# Mutating an antibody against a DUF3850 protein

The target is a DUF3850 domain-containing protein from Hyphomicrobiales: MERLTSANSQKSSAHSRGEEPRQPLVHRVKSWPHLFEATLSGAKTHDMRRATDRDYQVGDILCLEEFEPGSGAYTGRELKLRITYVTSAEFPCALSGEGLSEGYCILSIKPVASDN

The starting antibody Fv, numbered sequentially along each chain: VH: DVQLQESGPSLVKPSQTLSLTCSVTGDSISSGAWSWIRKFPGNRLEYMGYVSDGGSSNYNPSLKSRISITRDTSKNQYYLDLNSVTTEDTATYYCANNRFAYWGQGTLVTVSA VL: DIVLTQSPATLSVTPGNSVSLSCRASQSVGKSLHWYQQKSHESPRLLIKAASTRESGIPSRFSGSGSGTDFTLSINSVETEDFGMYFCQQTDERPLTFGGGTKLEIK

The two are predicted to dock like this:
């Protein structure tokens, strides 16, 4: 996982000067070819991930690395997306805790390539 | 028919930058990933990194402070620059495509005073 | 980094006999394990991709098996042109890594 100098994602005041947000992280994840294409074309604007070993936050970059399971190899294509919203059972709202298995999240994403 | 060919110096002095070129024919490097691999004396292979679409690069963390892999799509070439070499960088250097189905012939680079 | 341990380091065989080469990964790599042959003064040659799929042009006497952490390259009825180094490689997780190799030599 690649990092851009970060601040704490839990909104705790762990930093030395109050509650300054952490620097965005870059999360590199595999994306199967048909899902990669759907995201590239704009048809798919979300990504579902297990978050038990990752701290996904709004403002982080999700870097999809296209991976072919049939050949067992990365294709060399990648796509960078900014996380714009995180839906999870762990960050409570009125309904999210019952519709999503613990440890999973849904990342709302938009392309980064044009700088917005 | 895809072919890759390494070129560059065979001898580099310690502390200098090792610079190699991979020339590719039969395919365009504008898409996919294009890699450098090296083989040390004693037959140990090390994946060094790649350059891919849009010029993005990904490097083996063991080398990331010293390595640069770049490309020139108009020449259909990609490059390895390895800074601050020592004698432990003596190896045969290979370029290869993203699935490692096509390899260059390899070029031995000796780092010696 | 995922460590790939190949065994044996050297395997001596009489042509016509069959052999099996082992590659063990320090964690599961699924089927993202590949096999290469490298003869003296040549570049590596891809033999088997994705644990068991033979690359185009590779003789049928080469076969691969396994998944997860334990993988085998089998060569049925070894021929004289088969002697050389054999390497496994994982592509499941970055950085991509290679095994230490098995030298196949004439007995």
């Amino acid at each position: 996982m690649e990092r851009l100098t970060s601040a704490n994602s839990q909104k705790s005041s762990a930093h030395s000067r109050g509650e300054e947000p952490r620097q965005p992280l870059v999360h590199r994840v595999k994306s199967w070819p048909h899902l990669f294409e759907a995201t590239l074309s704009g048809a798919k604007t979300h990504d579902m991930r297990r978050a038990t070993d990752r701290d996904y936050q709004v403002g982080d970059i999700l870097c999809l690395e296209e991976f072919e399971p049939g050949s067992g190899a990365y294709t060399g294509r990648e796509l960078k997306l900014r996380i714009t919203y995180v839906t999870s059972a762990e960050f409570p709202c009125a309904l999210s805790g019952e519709g999503l298995s613990e440890g999973y999240c849904i990342l709302s994403i938009k392309p980064v390539a044009s700088d917005n | 028919d895809v072919q890759l060919q390494e070129s560059g110096p065979s001898l580099v002095k310690p502390s200098q930058t090792l610079s190699l070129t991979c020339s590719v024919t039969g395919d365009s490097i504008s898409s996919g990933a294009w890699s450098w691999i090296r083989k040390f004396p004693g037959n140990r292979l090390e994946y060094m990194g790649y350059v891919s679409d849009g010029g993005s690069s990904n490097y083996n963390p063991s080398l990331k402070s010293r390595i640069s892999i770049t490309r020139d799509t108009s020449k259909n070439q990609y490059y390895l620059d390895l800074n601050s070499v020592t004698t432990e960088d003596t190896a045969t250097y290979y370029c290869a495509n993203n699935r490692f189905a096509y390899w260059g012939q390899g070029t031995l680079v000796t780092v010696s005073a | 980094d995922i460590v790939l341990t190949q065994s044996p380091a050297t395997l001596s065989v009489t042509p016509g006999n069959s052999v099996s080469l082992s590659c063990r990964a320090s964690q599961s790599v699924g089927k993202s394990l590949h096999w290469y042959q490298q003869k003296s003064h040549e570049s590596p040659r891809l033999l088997i991709k994705a644990a068991s799929t033979r690359e185009s042009g590779i003789p049928s006497r080469f076969s691969g098996s396994g998944s997860g952490t334990d993988f085998t390259l089998s060569i049925n009825s070894v021929e004289t042109e088969d002697f050389g180094m054999y390497f496994c490689q994982q592509t499941d997780e970055r950085p991509l890594t290679f095994g230490g190799g098995t030298k196949l030599e004439i007995k």

All structures and binding outcomes here are computed predictions, not laboratory measurements.

## Design 1

Problem: Is mutating heavy alanine 33 to glycine likely to harm binding?

Solution: No, it is predicted to help. In CDR-H1, Ala33 only grazes target Thr75 and Gly76, whereas glycine forms a backbone hydrogen bond with Thr75. Heavy Asp53 gains bonds to the target backbone at Gly76 and Glu78, while heavy Ser52 trades its Gly76 bond for packing against Glu78. Removing the methyl group probably lets the backbones approach. This becomes the working design.

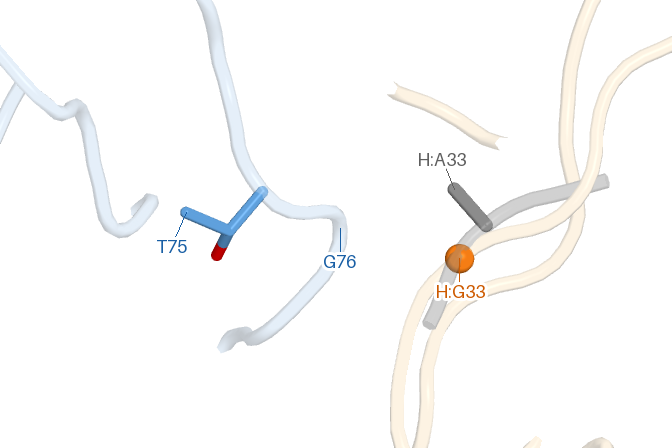
Heavy alanine 33 to glycine near Thr75 and Gly76, with old side chains gray, new ones orange and target residues blue. Each close-up shows one of several predicted models, with close polar atoms joined by dashes; the text follows the consensus of the predictions, so the two can differ.

## Design 2

Problem: Explain what heavy serine 52 to arginine, asparagine 58 to serine and arginine 99 to histidine do to binding.

Solution: They impair predicted binding. Arg52 forms salt bridges with target Glu65 and Glu78 but approaches the positive Arg28, and heavy Asp53 loses its Glu78 bond. Ser58 makes no lasting contact, and His99 replaces a salt bridge to target Glu68 with a hydrogen bond. New salt bridges need not yield a net gain.

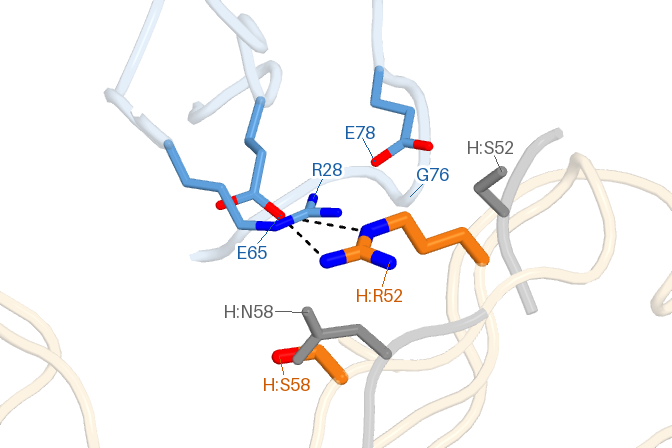
Heavy serine 52 to arginine and asparagine 58 to serine, with target Arg28, Glu65, Gly76 and Glu78.

## Design 3

Problem: Assess whether heavy tyrosine 50 to histidine damages binding.

Solution: It doesn't; predicted binding is about the same. The shorter CDR-H2 side chain gives up hydrogen bonds to target Glu65 and Glu78, suggesting that these are dispensable. The working design keeps tyrosine.

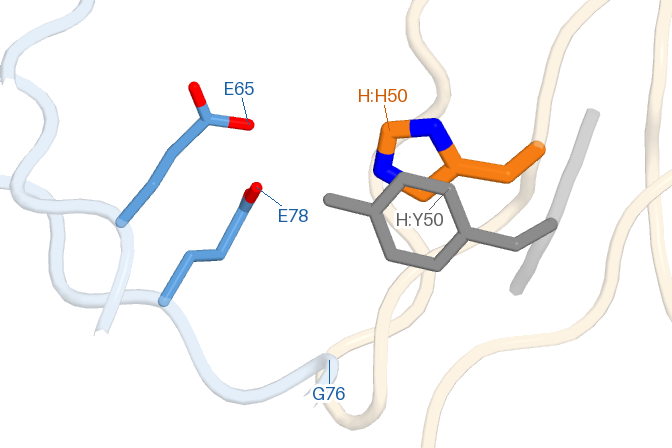
Heavy tyrosine 50 to histidine, with target Glu65, Gly76 and Glu78.

## Design 4

Problem: Characterise the outcome of heavy arginine 99 to alanine with light threonine 91 to valine.

Solution: Predicted binding is impaired, and no reliable complex emerges. Alanine cannot form arginine's salt bridge with target Glu68, and valine lacks threonine's hydroxyl for bonding to the target Gly72 backbone. Their effects cannot be separated here.

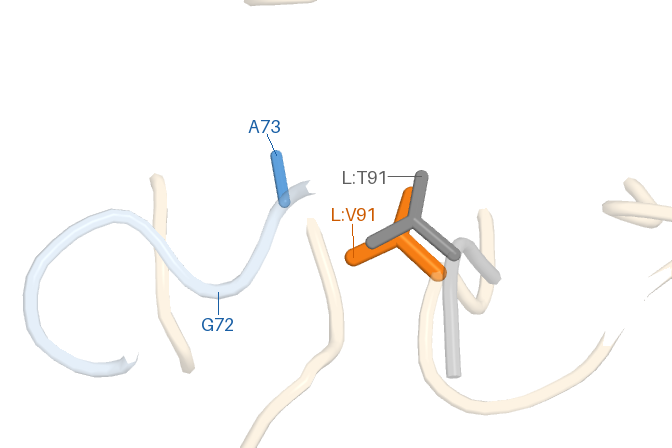
Light threonine 91 to valine, with target Gly72 and Ala73.

## Design 5

Problem: Are heavy aspartate 53 to glutamate, asparagine 98 to phenylalanine and arginine 99 to histidine likely to be harmful?

Solution: Yes, modelled binding weakens. Phe98 in CDR-H3 spreads across target Tyr74, Thr75 and Gly76, but Glu53 loses the backbone bonds to Gly76 and Glu78, and His99 lacks the Glu68 salt bridge. The added packing apparently cannot compensate.

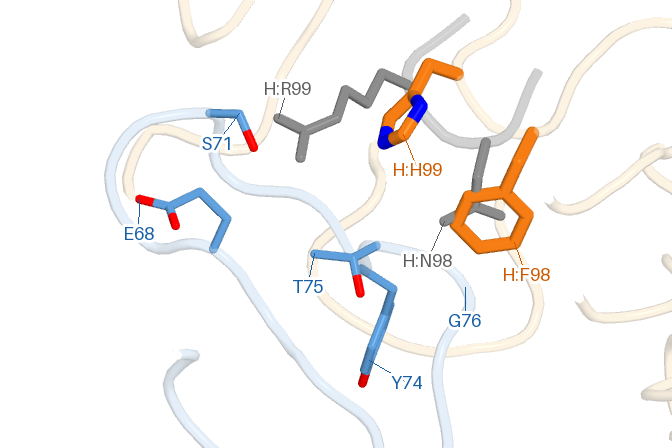
Heavy asparagine 98 to phenylalanine and arginine 99 to histidine, with target Glu68, Ser71 and Tyr74 through Gly76.

## Design 6

Problem: Explain what heavy arginine 99 to asparagine does to binding.

Solution: It leaves predicted binding essentially unchanged. The salt bridge to target Glu68 disappears and asparagine finds no stable partner, so that bridge seems to contribute little. The mutation is not kept.

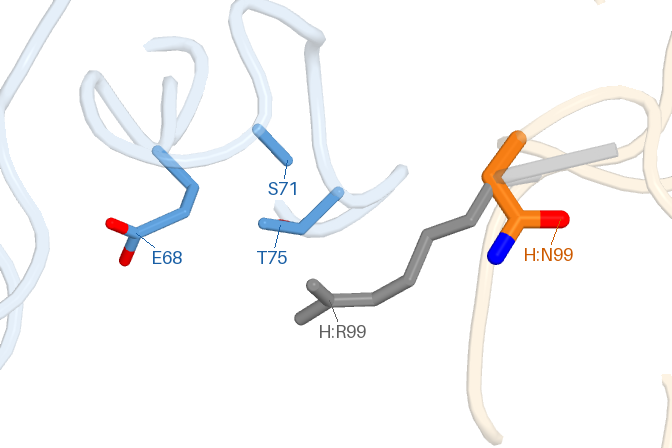
Heavy arginine 99 to asparagine, with target Glu68, Ser71 and Thr75.

## Design 7

Problem: Assess whether heavy aspartate 53 to asparagine, heavy glycine 54 to threonine and light leucine 96 to threonine damage binding.

Solution: They don't; computed binding holds steady. Asn53 preserves aspartate's contacts with target Gly76, Arg77 and Glu78, suggesting that shape matters more than charge here. Thr54 brushes Glu78, and light position 96 has no regular partner before or after. None is carried forward.

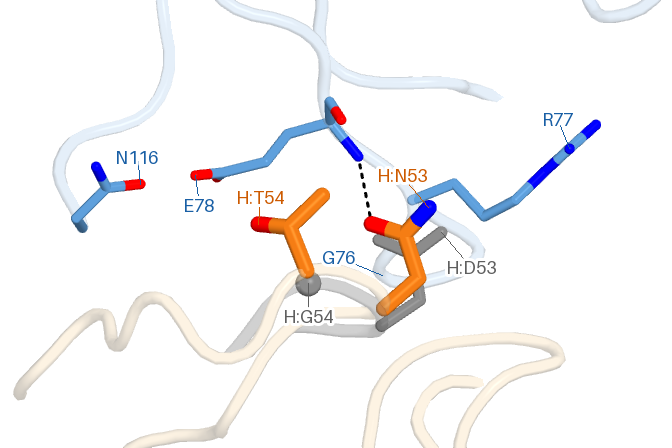
Heavy aspartate 53 to asparagine and glycine 54 to threonine, with target Gly76 through Glu78 and Asn116.

## Design 8

Problem: Characterise the outcome of heavy glycine 55 to leucine.

Solution: Predicted binding is impaired. Glycine has no consistent target contact and leucine only skims target Glu78, yet heavy Ser52 and Asp53 both lose hold of that residue. Glycine may permit a CDR-H2 turn that leucine distorts.

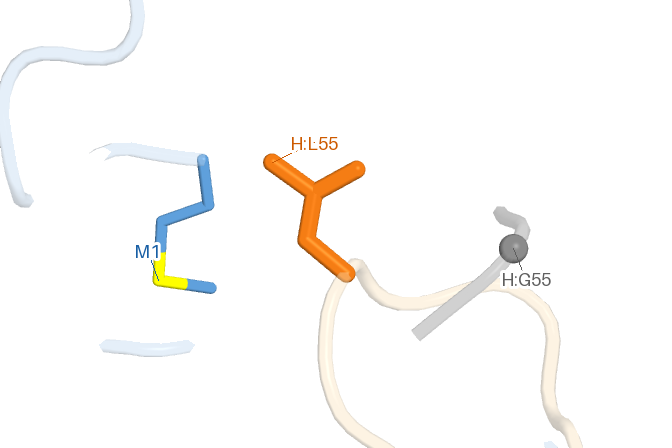
Heavy glycine 55 to leucine, with target Met1 and the old binder overlaid on the new pose.

## Design 9

Problem: Is heavy aspartate 53 to glutamate alone likely to be harmful?

Solution: Yes, binding is predicted to weaken. Glu53 still meets target Gly76 and Arg77 but loses the bond to the Glu78 backbone. Since asparagine is tolerated in design 7, the extra methylene probably misplaces the polar end.

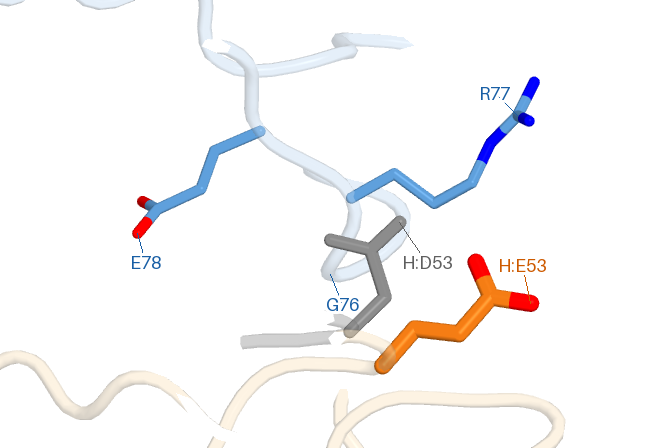
Heavy aspartate 53 to glutamate, with target Gly76, Arg77 and Glu78.

## Design 10

Problem: Explain what light aspartate 92 to tyrosine and arginine 94 to proline do to binding.

Solution: They severely impair predicted binding, leaving the antibody's placement uncertain. In the working design, these CDR-L3 residues form salt bridges, Asp92 with target Lys30 and Arg94 with target Glu65. Both charges are removed, and proline may also reshape the loop.

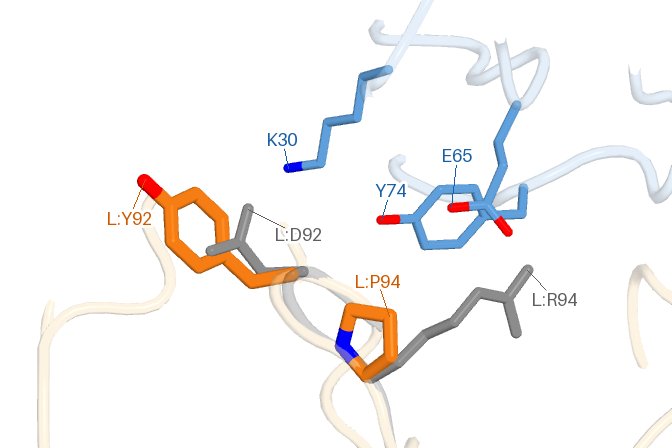
Light aspartate 92 to tyrosine and arginine 94 to proline, overlaid on the earlier pose with target Lys30, Glu65 and Tyr74.

## Design 11

Problem: Assess whether heavy serine 52 to lysine damages binding.

Solution: It does; modelled binding suffers. Lysine forms a salt bridge with target Glu78 but sits near Arg28, and heavy Asp53 again loses its Glu78 bond. As in design 2, a long positive side chain seems to bring repulsion and crowding where serine fits.

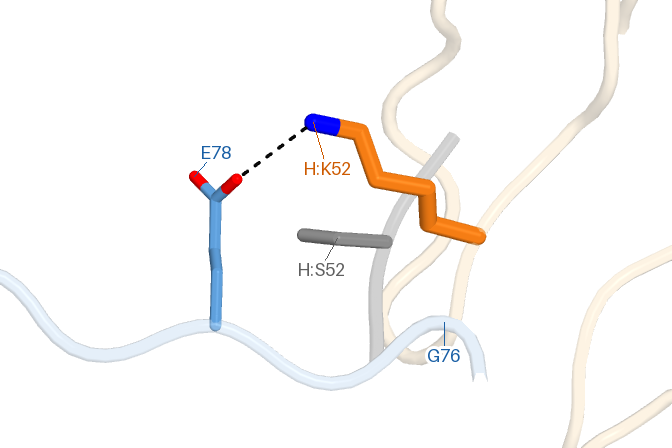
Heavy serine 52 to lysine, with target Gly76 and Glu78.

## Design 12

Problem: Characterise the outcome of heavy asparagine 58 to serine, light threonine 91 to phenylalanine and light arginine 94 to valine.

Solution: Predicted binding is greatly impaired, with no trustworthy structure to inspect. Val94 cannot pair with target Glu65, and Phe91 may crowd target Gly72. Asn58 only grazes target Arg28, making its replacement a less likely cause.

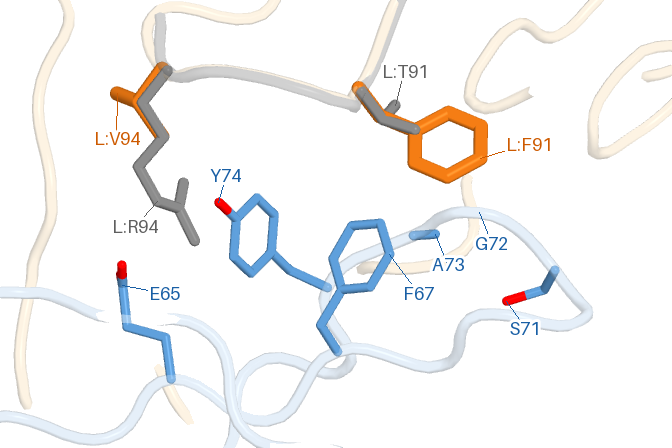
Light threonine 91 to phenylalanine and arginine 94 to valine, overlaid on the earlier pose with target Glu65, Phe67 and Ser71 through Tyr74.

## Design 13

Problem: Are heavy aspartate 53 to serine, heavy asparagine 98 to tyrosine and light arginine 94 to methionine likely to be harmful?

Solution: Yes, predicted binding falls sharply, and the complex is unresolved. Met94 offers length without a charge for target Glu65. Ser53 may also fall short of target Glu78, and Tyr98 may crowd target Gly76.

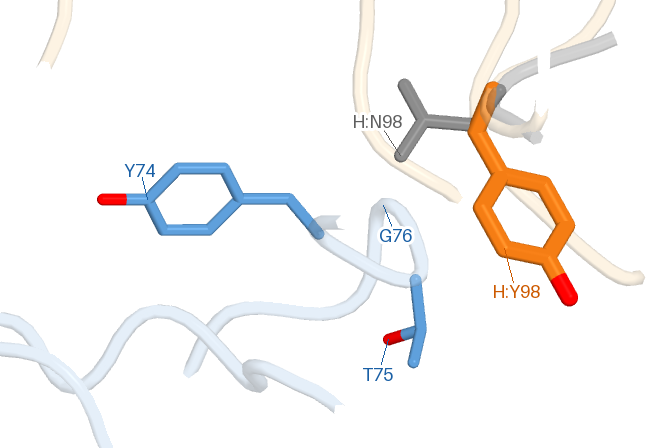
Heavy asparagine 98 to tyrosine, with target Tyr74, Thr75 and Gly76.

## Design 14

Problem: Explain what light threonine 91 to phenylalanine and aspartate 92 to tryptophan do to binding.

Solution: They greatly impair computed binding, and no dependable pose results. Bulky rings replace the polar partners of target Gly72 and Lys30, plausibly adding clashes to the loss of a salt bridge. Keeping light Arg94 is not enough.

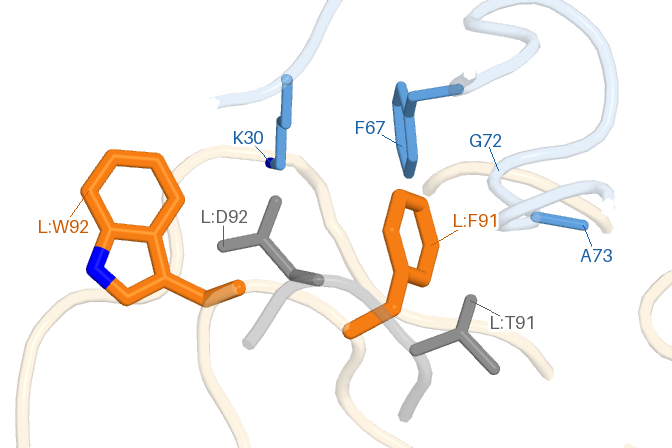
Light threonine 91 to phenylalanine and aspartate 92 to tryptophan, with target Lys30, Phe67, Gly72 and Ala73.

## Design 15

Problem: Assess whether heavy glycine 54 to threonine, heavy arginine 99 to histidine and light threonine 91 to glycine damage binding.

Solution: They don't; predicted binding improves. All three new residues touch the target only lightly, giving up the Glu68 salt bridge and a Gly72 hydrogen bond, so their own contacts do not explain the gain. However, light Asp92 gains a backbone hydrogen bond to target Tyr74, perhaps because Gly91 lets CDR-L3 settle closer. No single mutation can be credited, and all three enter the working design.

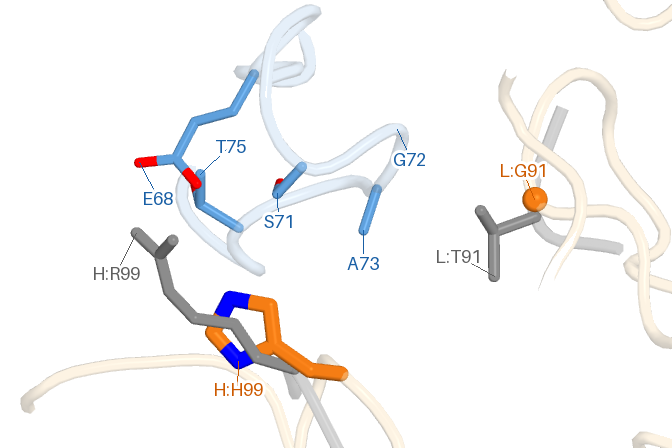
Heavy arginine 99 to histidine and light threonine 91 to glycine, with target Glu68, Ser71 through Ala73 and Thr75.

## Design 16

Problem: Characterise the outcome of heavy serine 30 to threonine.

Solution: Predicted binding is about unchanged. Neither residue engages the target steadily from this CDR-H1 position, so the added methyl probably has nothing to grip. Serine stays.

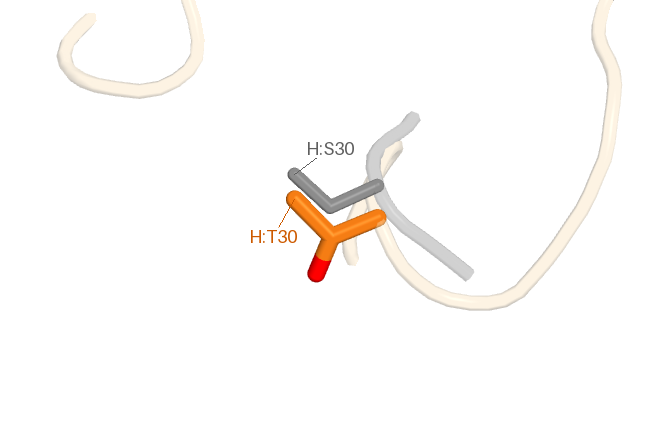
Heavy serine 30 to threonine, with no target residue near enough to draw.

## Design 17

Problem: Are heavy tyrosine 50 to proline, light alanine 50 to proline and light arginine 94 to leucine likely to be harmful?

Solution: Yes, predicted binding is far worse, without a convincing arrangement of the complex. Leucine cannot make the salt bridge to target Glu65. The prolines may also distort CDR-H2 and CDR-L2, where light Ala50 rests against target Ser71.

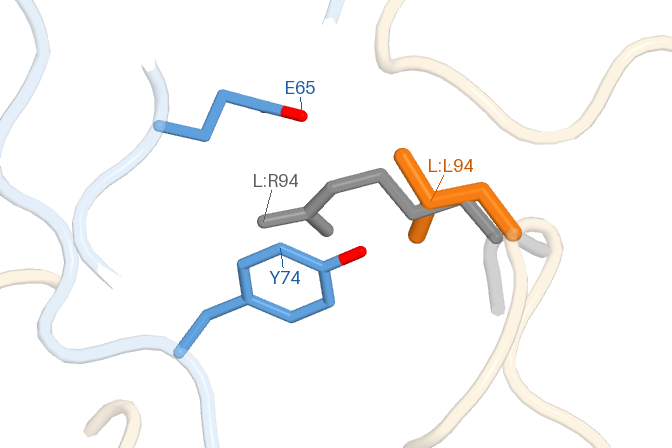
Light arginine 94 to leucine, overlaid on the earlier pose with target Glu65 and Tyr74.

## Design 18

Problem: Explain what heavy tyrosine 50 to tryptophan and light arginine 94 to lysine do to binding.

Solution: They enhance predicted binding. Lys94 preserves the salt bridge with target Glu65 and the contact with Tyr74, while Trp50 exchanges a Glu65 hydrogen bond for packing against Tyr74. Heavy Gly33 recovers its bond to target Thr75 and heavy His99 bonds to Glu68, although light Ser32 and Asp92 lose bonds to Gly72 and Tyr74, respectively. The broader ring may help, but neither mutation is tested alone. Both are kept.

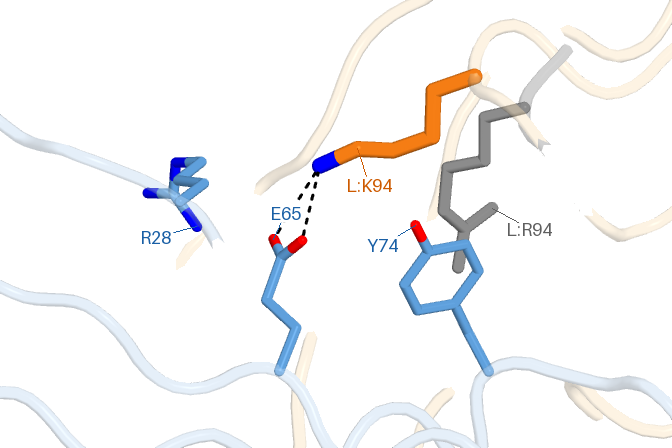
Light arginine 94 to lysine, with target Arg28, Glu65 and Tyr74.

## What the predictions favor

Design 18 is the best overall, with far better predicted binding than the start and a moderately confident interface. It carries heavy Gly33, Trp50, Thr54 and His99, with light Gly91 and Lys94.

Final sequence: VH: DVQLQESGPSLVKPSQTLSLTCSVTGDSISSGGWSWIRKFPGNRLEYMGWVSDTGSSNYNPSLKSRISITRDTSKNQYYLDLNSVTTEDTATYYCANNHFAYWGQGTLVTVSA VL: DIVLTQSPATLSVTPGNSVSLSCRASQSVGKSLHWYQQKSHESPRLLIKAASTRESGIPSRFSGSGSGTDFTLSINSVETEDFGMYFCQQGDEKPLTFGGGTKLEIK

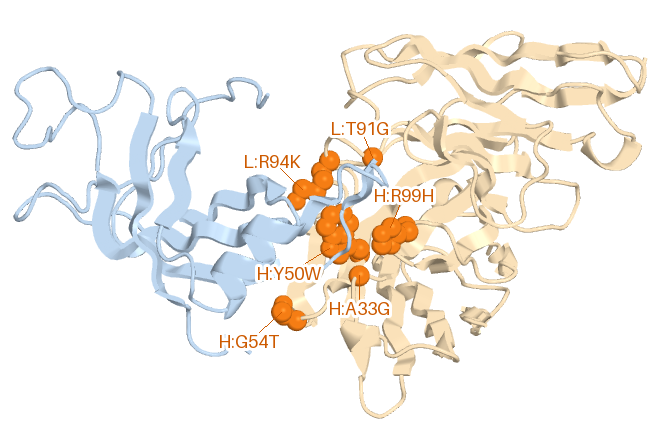
The final complex, with the target pale blue, the binder pale orange and mutated side chains as orange spheres.

The predictions favor complementary charges in CDR-L3: light Asp92 for target Lys30, and lysine or arginine at light 94 for target Glu65. Every design removing either charge fares far worse, though always alongside other mutations.

They also favor a close fit along target Tyr74 through Glu78. On the heavy chain, this means glycine at 33, an aromatic ring at 50, a small serine at 52, aspartate or asparagine at 53 and glycine at 55. Polar heavy Thr54 and Ser56 bond to target Glu78, and heavy Asn98 to the Tyr74 backbone, while heavy 99 needs no salt bridge.

The predictions disfavor long positive side chains at heavy 52, glutamate at heavy 53, leucine at heavy 55 and, judging only from combined mutations, hydrophobic bulk at light 91 or aromatic rings at heavy 98.